# Fitting a nanobody to the helical face of a HEPN domain

A binder for this site has to cover greasy side chains while accommodating the charges interspersed among them. The target, a HEPN domain-containing protein from Thermoanaerobacter, offers a mostly helical surface where valine, phenylalanine and tyrosine lie among lysine, arginine and glutamate. All structures and outcomes here are computed, and none of these binders has been made or assayed.

Target sequence: MYDTVAFHCQQAVEKYLKGYLIFYGSSIKKTHDLTVLCNMCTNYNEGFKDFFDDCKFLTVFYNEIKYPPAETYEEVTKEEAQKAFEIAQKIRGFVLEQINS

Starting nanobody: QVQLQESGGGSVQAGGSLRLSCVASGSIASMDIMDWYRQAPGKQRELVAGIFSQGIALYGDFVKGRFTISRDNAKNTVYLQMDSLKPEDTAVYYCAALLMERSGGLYDYWGHGTQVTVSS

A model of the two together, with the target as the first chain:
């Protein structure tokens, strides 16, 4: 299910951004909004500005209800899941490069 | 701590096939994502394929149906079947795994890579 893929990608990026902030000693907001987290990361590395639109796209895939009712849920397309996956892997690489250097 | 070890790399003529294997030292059944990356000299690392815990596989655009990712949870192994190889596929191929714990932990595991060389 592509919705589960997109959700995992959103969750992965959330955790990478929070891990980045923890690495640099920032206090962490309890949020799932990737645009908020991305903006906080720019305080430490302006390169995160390049991911703001990516985070805006990805943050909509967060879902507190693991199995939402079908009639209230827009189906995630393969193309959206593919884009989410590419974004997640791009941010994964960027964060790991920063904290491992 | 999970360790990943790639194998199956080597030299092959254009149009040939290779099957890469990635053996994990622990269970891969709980990993949220298992994936393959590649990096050619002087180039950025790029995504080749990923397989999610529910079995959905996604591929980089350059793959164009030539590669297939799969996994065998009983053997703790992820595979990359590479067909119709081109000289452009020459790179070091890396296996990676991601585990996201409900408690908030993130575990990002990487192999050491295996060389694939495709001759004209």
């Amino acid at each position: 299910m592509y919705d589960t893929v997109a959700f995992h990608c959103q969750q992965a990026v959330e955790k990478y951004l929070k891990g980045y902030l923890i690495f640099y000693g920032s206090s962490i907001k309890k949020t799932h909004d990737l645009t908020v987290l991305c903006n906080m990361c720019t305080n430490y590395n302006e390169g995160f500005k390049d991911f703001f639109d990516d985070c805006k796209f990805l943050t909509v895939f967060y879902n507190e209800i693991k199995y939402p009712p079908a009639e209230t849920y827009e189906e995630v397309t393969k193309e959206e899941a593919q884009k989410a996956f590419e974004i997640a892997q791009k941010i994964r690489g960027f964060v790991l490069e920063q904290i491992n250097s | 701590q999970v360790q990943l070890q790639e194998s199956g790399g080597g030299s092959v003529q254009a149009g040939g096939s290779l099957r890469l294997s990635c053996v994990a030292s622990g269970s891969i059944a709980s990993m949220d994502i298992m994936d393959w990356y590649r990096q050619a000299p002087g180039k950025q690392r790029e995504l080749v394929a990923g397989i999610f815990s529910q079995g959905i596989a996604l591929y980089g655009d350059f793959v164009k149906g030539r590669f297939t990712i799969s996994r065998d949870n009983a053997k703790n192994t992820v595979y990359l079947q590479m067909d119709s190889l081109k000289p452009e596929d020459t790179a070091v191929y890396y296996c990676a795994a991601l585990l996201m714990e409900r408690s908030g932990g993130l575990y990002d595991y990487w192999g050491h890579g295996t060389q694939v060389t495709v001759s004209s």

Residues are numbered sequentially along each chain, not by an antibody scheme. Every substitution is in the nanobody and is made on the best design so far, called the parent.

## Trial 1: Q54D+L58F

With Q54D+L58F, the nanobody is predicted to bind far worse. In the parent's CDR2, Gln54 rests against the target's Thr4, while Leu58 covers its Ala81 and Phe85. The variant has no reliable placement on the target. Aspartate brings a charge to an uncharged contact and phenylalanine needs more room than leucine, so either could be responsible. Neither is kept.

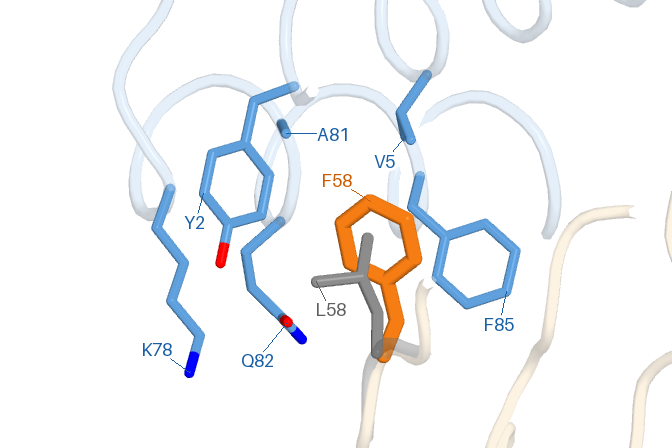
L58F overlaid on the parent's pose near Ala81, Gln82 and Phe85, with the old side chain gray, the new one orange and target residues blue. Throughout, dashed lines are the polar contacts of just the one model drawn; the discussion ignores those that don't recur across predictions.

## Trial 2: Y59N

Y59N weakens the modelled interaction and is set aside. Tyr59 in CDR2 makes a backbone hydrogen bond to the target's Gln82, whereas the asparagine variant's position is uncertain. Asparagine has the same backbone groups, so this contact alone does not explain the loss. The ring may help support the nanobody's local structure.

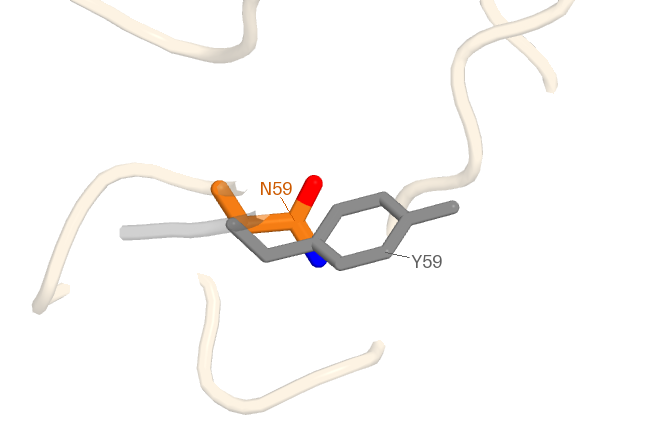
Y59N, with no target residue close enough to draw.

## Trial 3: D35P+E101M

By the model, D35P+E101M is much less likely to bind. Asp35 in CDR1 forms a salt bridge with the target's Arg92, and Glu101 in CDR3 only grazes its Lys15. No dependable complex emerges after the change. Proline removes the bridging charge and constrains the backbone, which makes it a plausible cause, but methionine also removes an acid near a lysine. The parent stays.

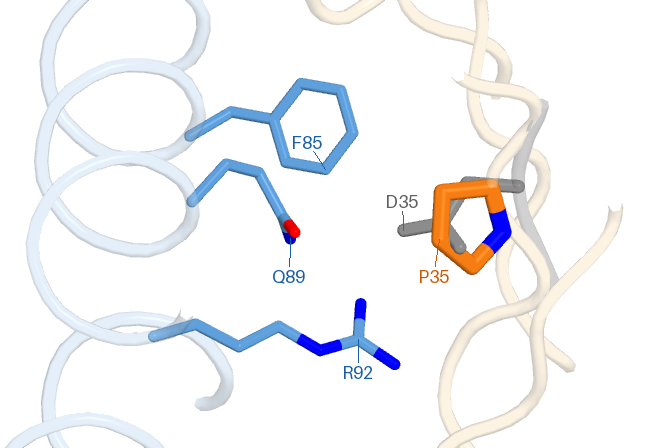
D35P superimposed on the parent's pose beside target Phe85, Gln89 and Arg92.

## Trial 4: G105K

The G105K variant is predicted to bind worse and is dropped. Gly105 in CDR3 makes only fleeting contact with the target's Lys15, and with lysine there the model cannot settle on an arrangement. Two positive charges may repel, or the loop may need glycine's small size and backbone freedom.

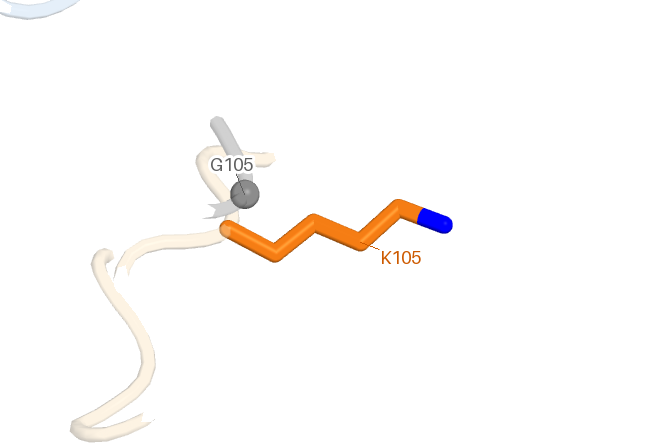
G105K, shown without target residues because none is near enough.

## Trial 5: A29R+G104D

A29R+G104D strengthens the modelled interaction and becomes the parent. Position 29 in CDR1 has no consistent target contact as either alanine or arginine. In CDR3, Gly104 only brushes the target's Lys15, but Asp104 lies against Lys18 and forms a salt bridge with it, despite the like charge of the target's nearby Glu14.

The nanobody's Ser103 also gains a backbone hydrogen bond to Lys15, while its Leu98 loses contact with the target's Tyr16. The new charge pair is an appealing explanation, although the two substitutions are not tested separately.

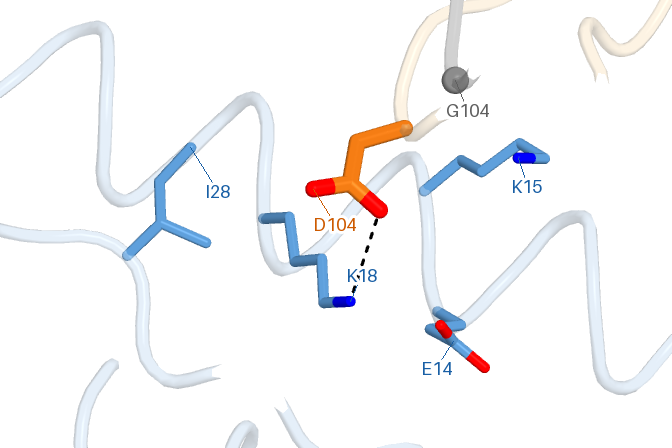
G104D among target residues Glu14, Lys15, Lys18 and Ile28.

## Trial 6: M100A

M100A makes binding far less likely, by the model. Met100 reaches from CDR3 to the target's His8, Gln11, Ala12 and Lys15, and the alanine variant cannot be positioned with confidence. A long, flexible, nonpolar side chain can fit against the carbon-rich parts of even polar residues. A methyl group probably leaves that space unfilled. Methionine stays.

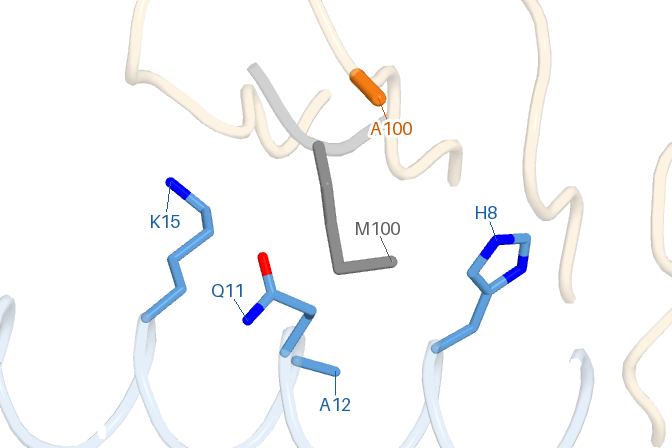
M100A facing the target's His8, Gln11, Ala12 and Lys15.

## Trial 7: S103G+D104G

Predicted binding is much worse with S103G+D104G, so the parent is unchanged. Ser103 supplies the backbone hydrogen bond to the target's Lys15, and Asp104 the salt bridge to Lys18. The variant lacks a well-defined binding position. Besides removing the acid, the pair creates a run of three glycines, which may leave CDR3 too floppy to present its contacts.

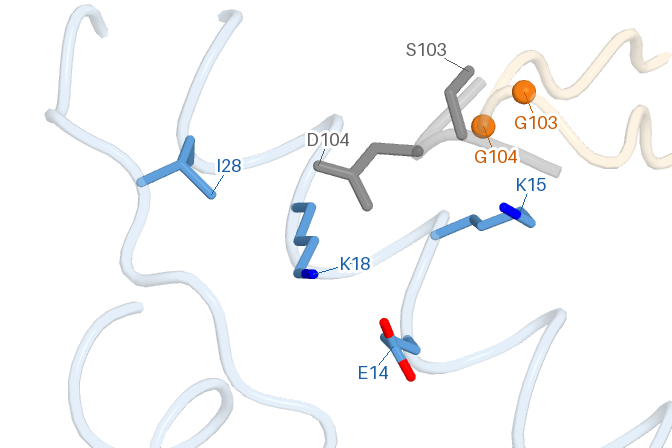
S103G+D104G near target Glu14, Lys15, Lys18 and Ile28.

## Trial 8: S103Y+D104S

The modelled interaction gets far weaker with S103Y+D104S. Neither new residue keeps a lasting hold on the target, where Ser103 and Asp104 engage Lys15 and Lys18 in the parent. The framework's Trp110 also loses contact with the target's Arg92, suggesting a shift beyond the loop tip. Serine cannot replace the negative charge, and tyrosine's bulk may displace the loop. Both are discarded.

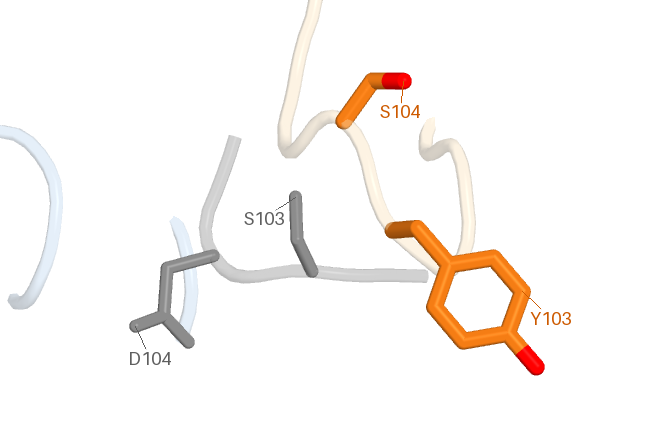
S103Y+D104S with the parent overlaid on the variant's pose and no target residue within drawing range.

## Trial 9: G105W

With G105W, the design is much less likely to bind, by the model. Glycine's light touch on the target's Lys15 gives way to an uncertain complex. Since both lysine and tryptophan fare worse here, charge repulsion cannot be the whole explanation. Limited space or a need for glycine's backbone angles would fit both results, and Gly105 remains.

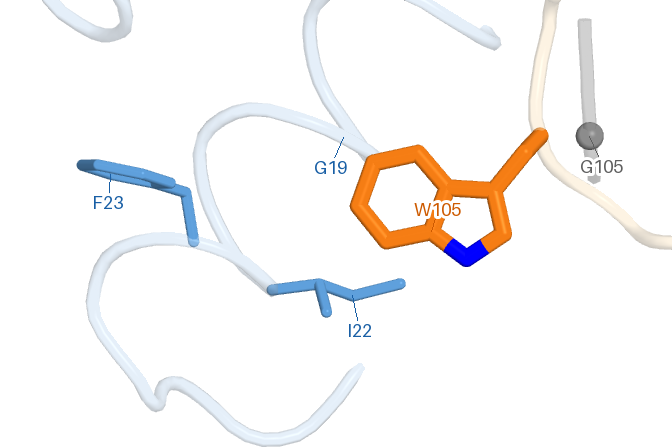
G105W beside the target's Gly19, Ile22 and Phe23.

## Trial 10: F52L+Y59N

F52L+Y59N is predicted to bind far worse and is not adopted. Phe52 in CDR2 nestles among the target's Val5, His8, Cys9 and Phe85, while Tyr59 provides the backbone bond to Gln82. The model finds no convincing fit for the variant. Leucine may cover this patch less fully than a flat ring, but Y59N is unfavorable by itself in Trial 2, so the loss cannot be assigned to F52L alone.

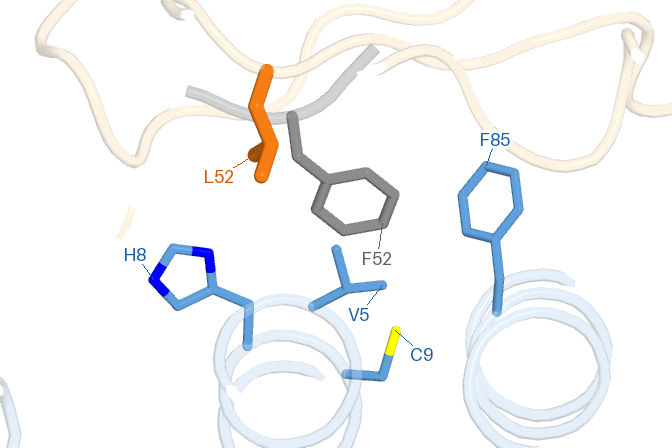
F52L laid onto the parent's pose among target Val5, His8, Cys9 and Phe85.

## Trial 11: D32P

D32P greatly weakens the modelled interaction. Asp32 in CDR1 just skims the target's His8, yet the proline variant has no trustworthy placement. So small a contact hardly explains the result. Proline may instead distort the loop by restricting its backbone and removing an amide hydrogen. Aspartate is retained.

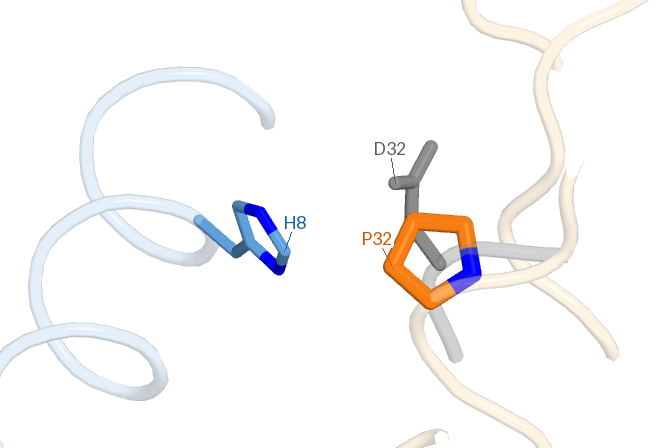
D32P next to the target's His8.

## Trial 12: D108Y

Binding becomes far less likely with D108Y, by the model. Asp108 in CDR3 links two parts of the target, through a hydrogen bond to Tyr16 and a salt bridge to Arg92. With tyrosine, the binding geometry is unresolved. A compact carboxylate seems suited to serving both partners, as a bulky neutral ring is not. The parent stands.

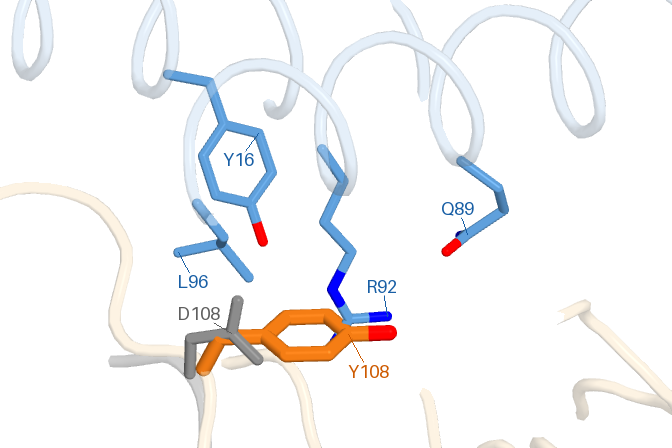
D108Y overlaid on the parent's pose near target Tyr16, Gln89, Arg92 and Leu96.

## Trial 13: L99R

The L99R variant is predicted to bind better and takes over as parent. Neither leucine nor arginine at this CDR3 position contacts the target consistently, so the contacts leave the gain unexplained. An indirect effect on loop shape or overall charge is possible.

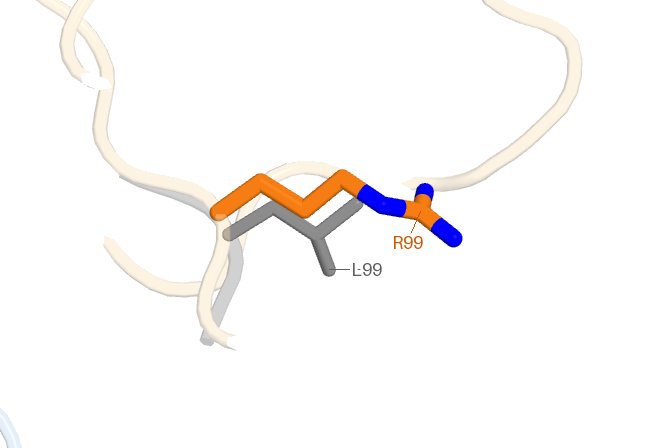
L99R, with no target residue near enough to show.

## Trial 14: D104L+D108E

D104L+D108E makes the modelled interaction much weaker. In the parent, Asp104 pairs with the target's Lys18, while Asp108 rests against Tyr16, hydrogen-bonds to it and pairs with Arg92. The variant cannot be placed reliably. Leucine removes one charge, and glutamate keeps the other but extends it by a carbon. Both aspartates stay, though this pair cannot tell us whether Glu108 alone would be tolerated.

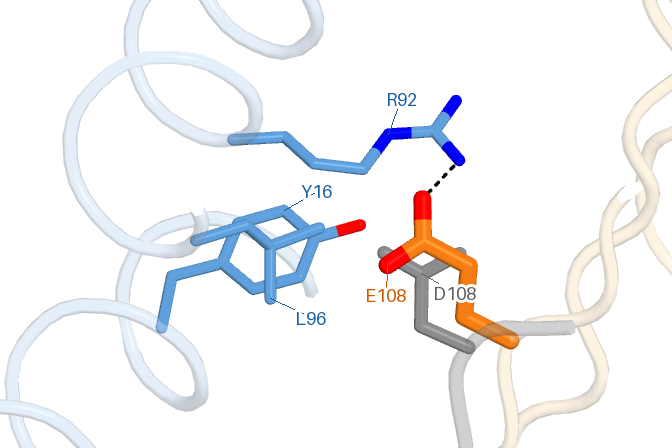
D108E beside the target's Tyr16, Arg92 and Leu96.

## Trial 15: Q54F

Q54F is more likely to bind, by the model, and is carried forward. In the current parent, Gln54 makes only glancing contact with the target's Met1, Thr4, Val5 and His8. Phe54 sits firmly against all four, although the neighboring Phe52 loses its contact with the target's Cys9. A broad nonpolar ring probably covers this patch better than an amide, a reading also compatible with the poor result for the Asp54 pair in Trial 1.

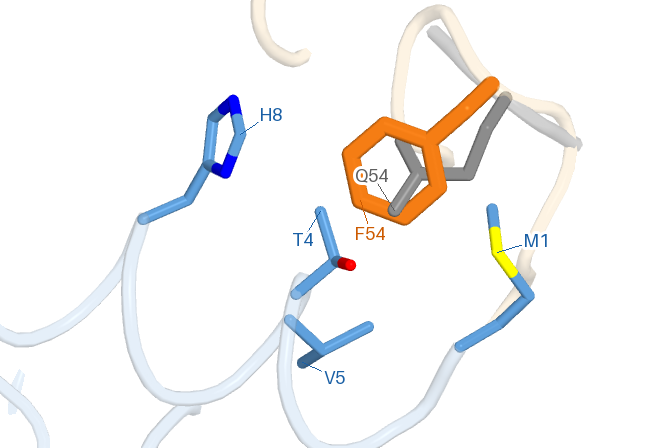
Q54F against target residues Met1, Thr4, Val5 and His8.

## Trial 16: F52Y+D108Y

Under F52Y+D108Y, the nanobody is predicted to bind far worse, and the parent is kept. Phe52 contacts the target's Val5, His8 and Phe85, and Asp108 links Tyr16 with Arg92. The variant's position on the target is unclear. The added hydroxyl at 52 might be awkward to bury, but D108Y alone causes a large predicted loss in Trial 12 and could account for this one.

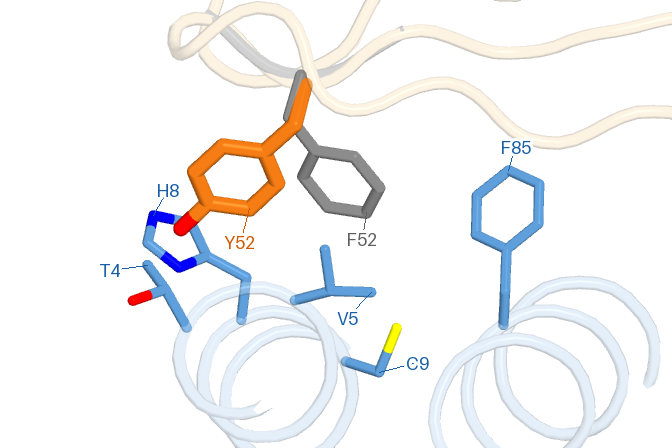
F52Y superimposed on the parent's pose near target Thr4, Val5, His8, Cys9 and Phe85.

## What the target asks of a binder

The best design carries A29R+Q54F+L99R+G104D. It is predicted to bind far better than the starting nanobody, and its interface is modelled with confidence.

Final sequence: QVQLQESGGGSVQAGGSLRLSCVASGSIRSMDIMDWYRQAPGKQRELVAGIFSFGIALYGDFVKGRFTISRDNAKNTVYLQMDSLKPEDTAVYYCAALRMERSDGLYDYWGHGTQVTVSS

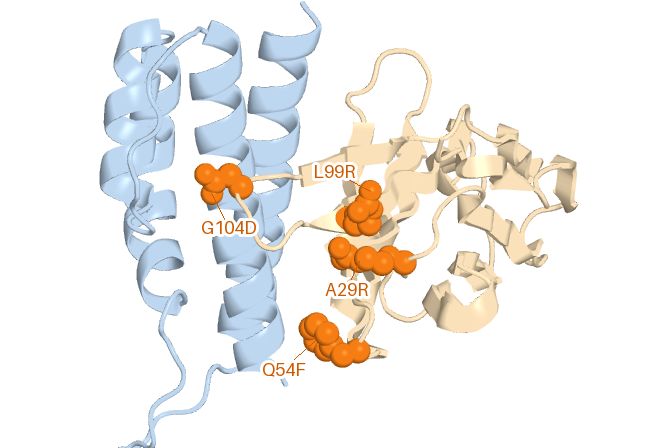
The final complex, with the target pale blue, the nanobody pale orange and side chains that differ from the start as orange spheres.

The predictions favor nonpolar cover over the target's first residues and Phe85, supplied by the nanobody's Phe52, Phe54, Ile56 and Leu58, with help from framework Leu47. In CDR3 they favor a long nonpolar side chain at 100, reaching His8, Gln11, Ala12 and Lys15, while Leu106 covers Ala12, Lys15 and Tyr16. Framework Trp110 adds contact with Arg92 and Leu96.

Around these patches, the favored design sets acids against the target's positive charges: Asp35 and Asp108 at Arg92, and Asp104 at Lys18. The nanobody's Tyr37 hydrogen-bonds to Gln89, and backbone hydrogen bonds join its Tyr59 to Gln82 and its Glu101 and Ser103 to Lys15. Arg29 and Arg99 are retained without a clear interface role.

Single substitutions argue against shrinking Met100, putting large side chains at 105, or introducing Pro32, Asn59 or Tyr108. With less certainty, because the evidence comes from pairs, the predictions also favor leaving Asp35, Phe52, Leu58, Ser103 and Asp104 in place.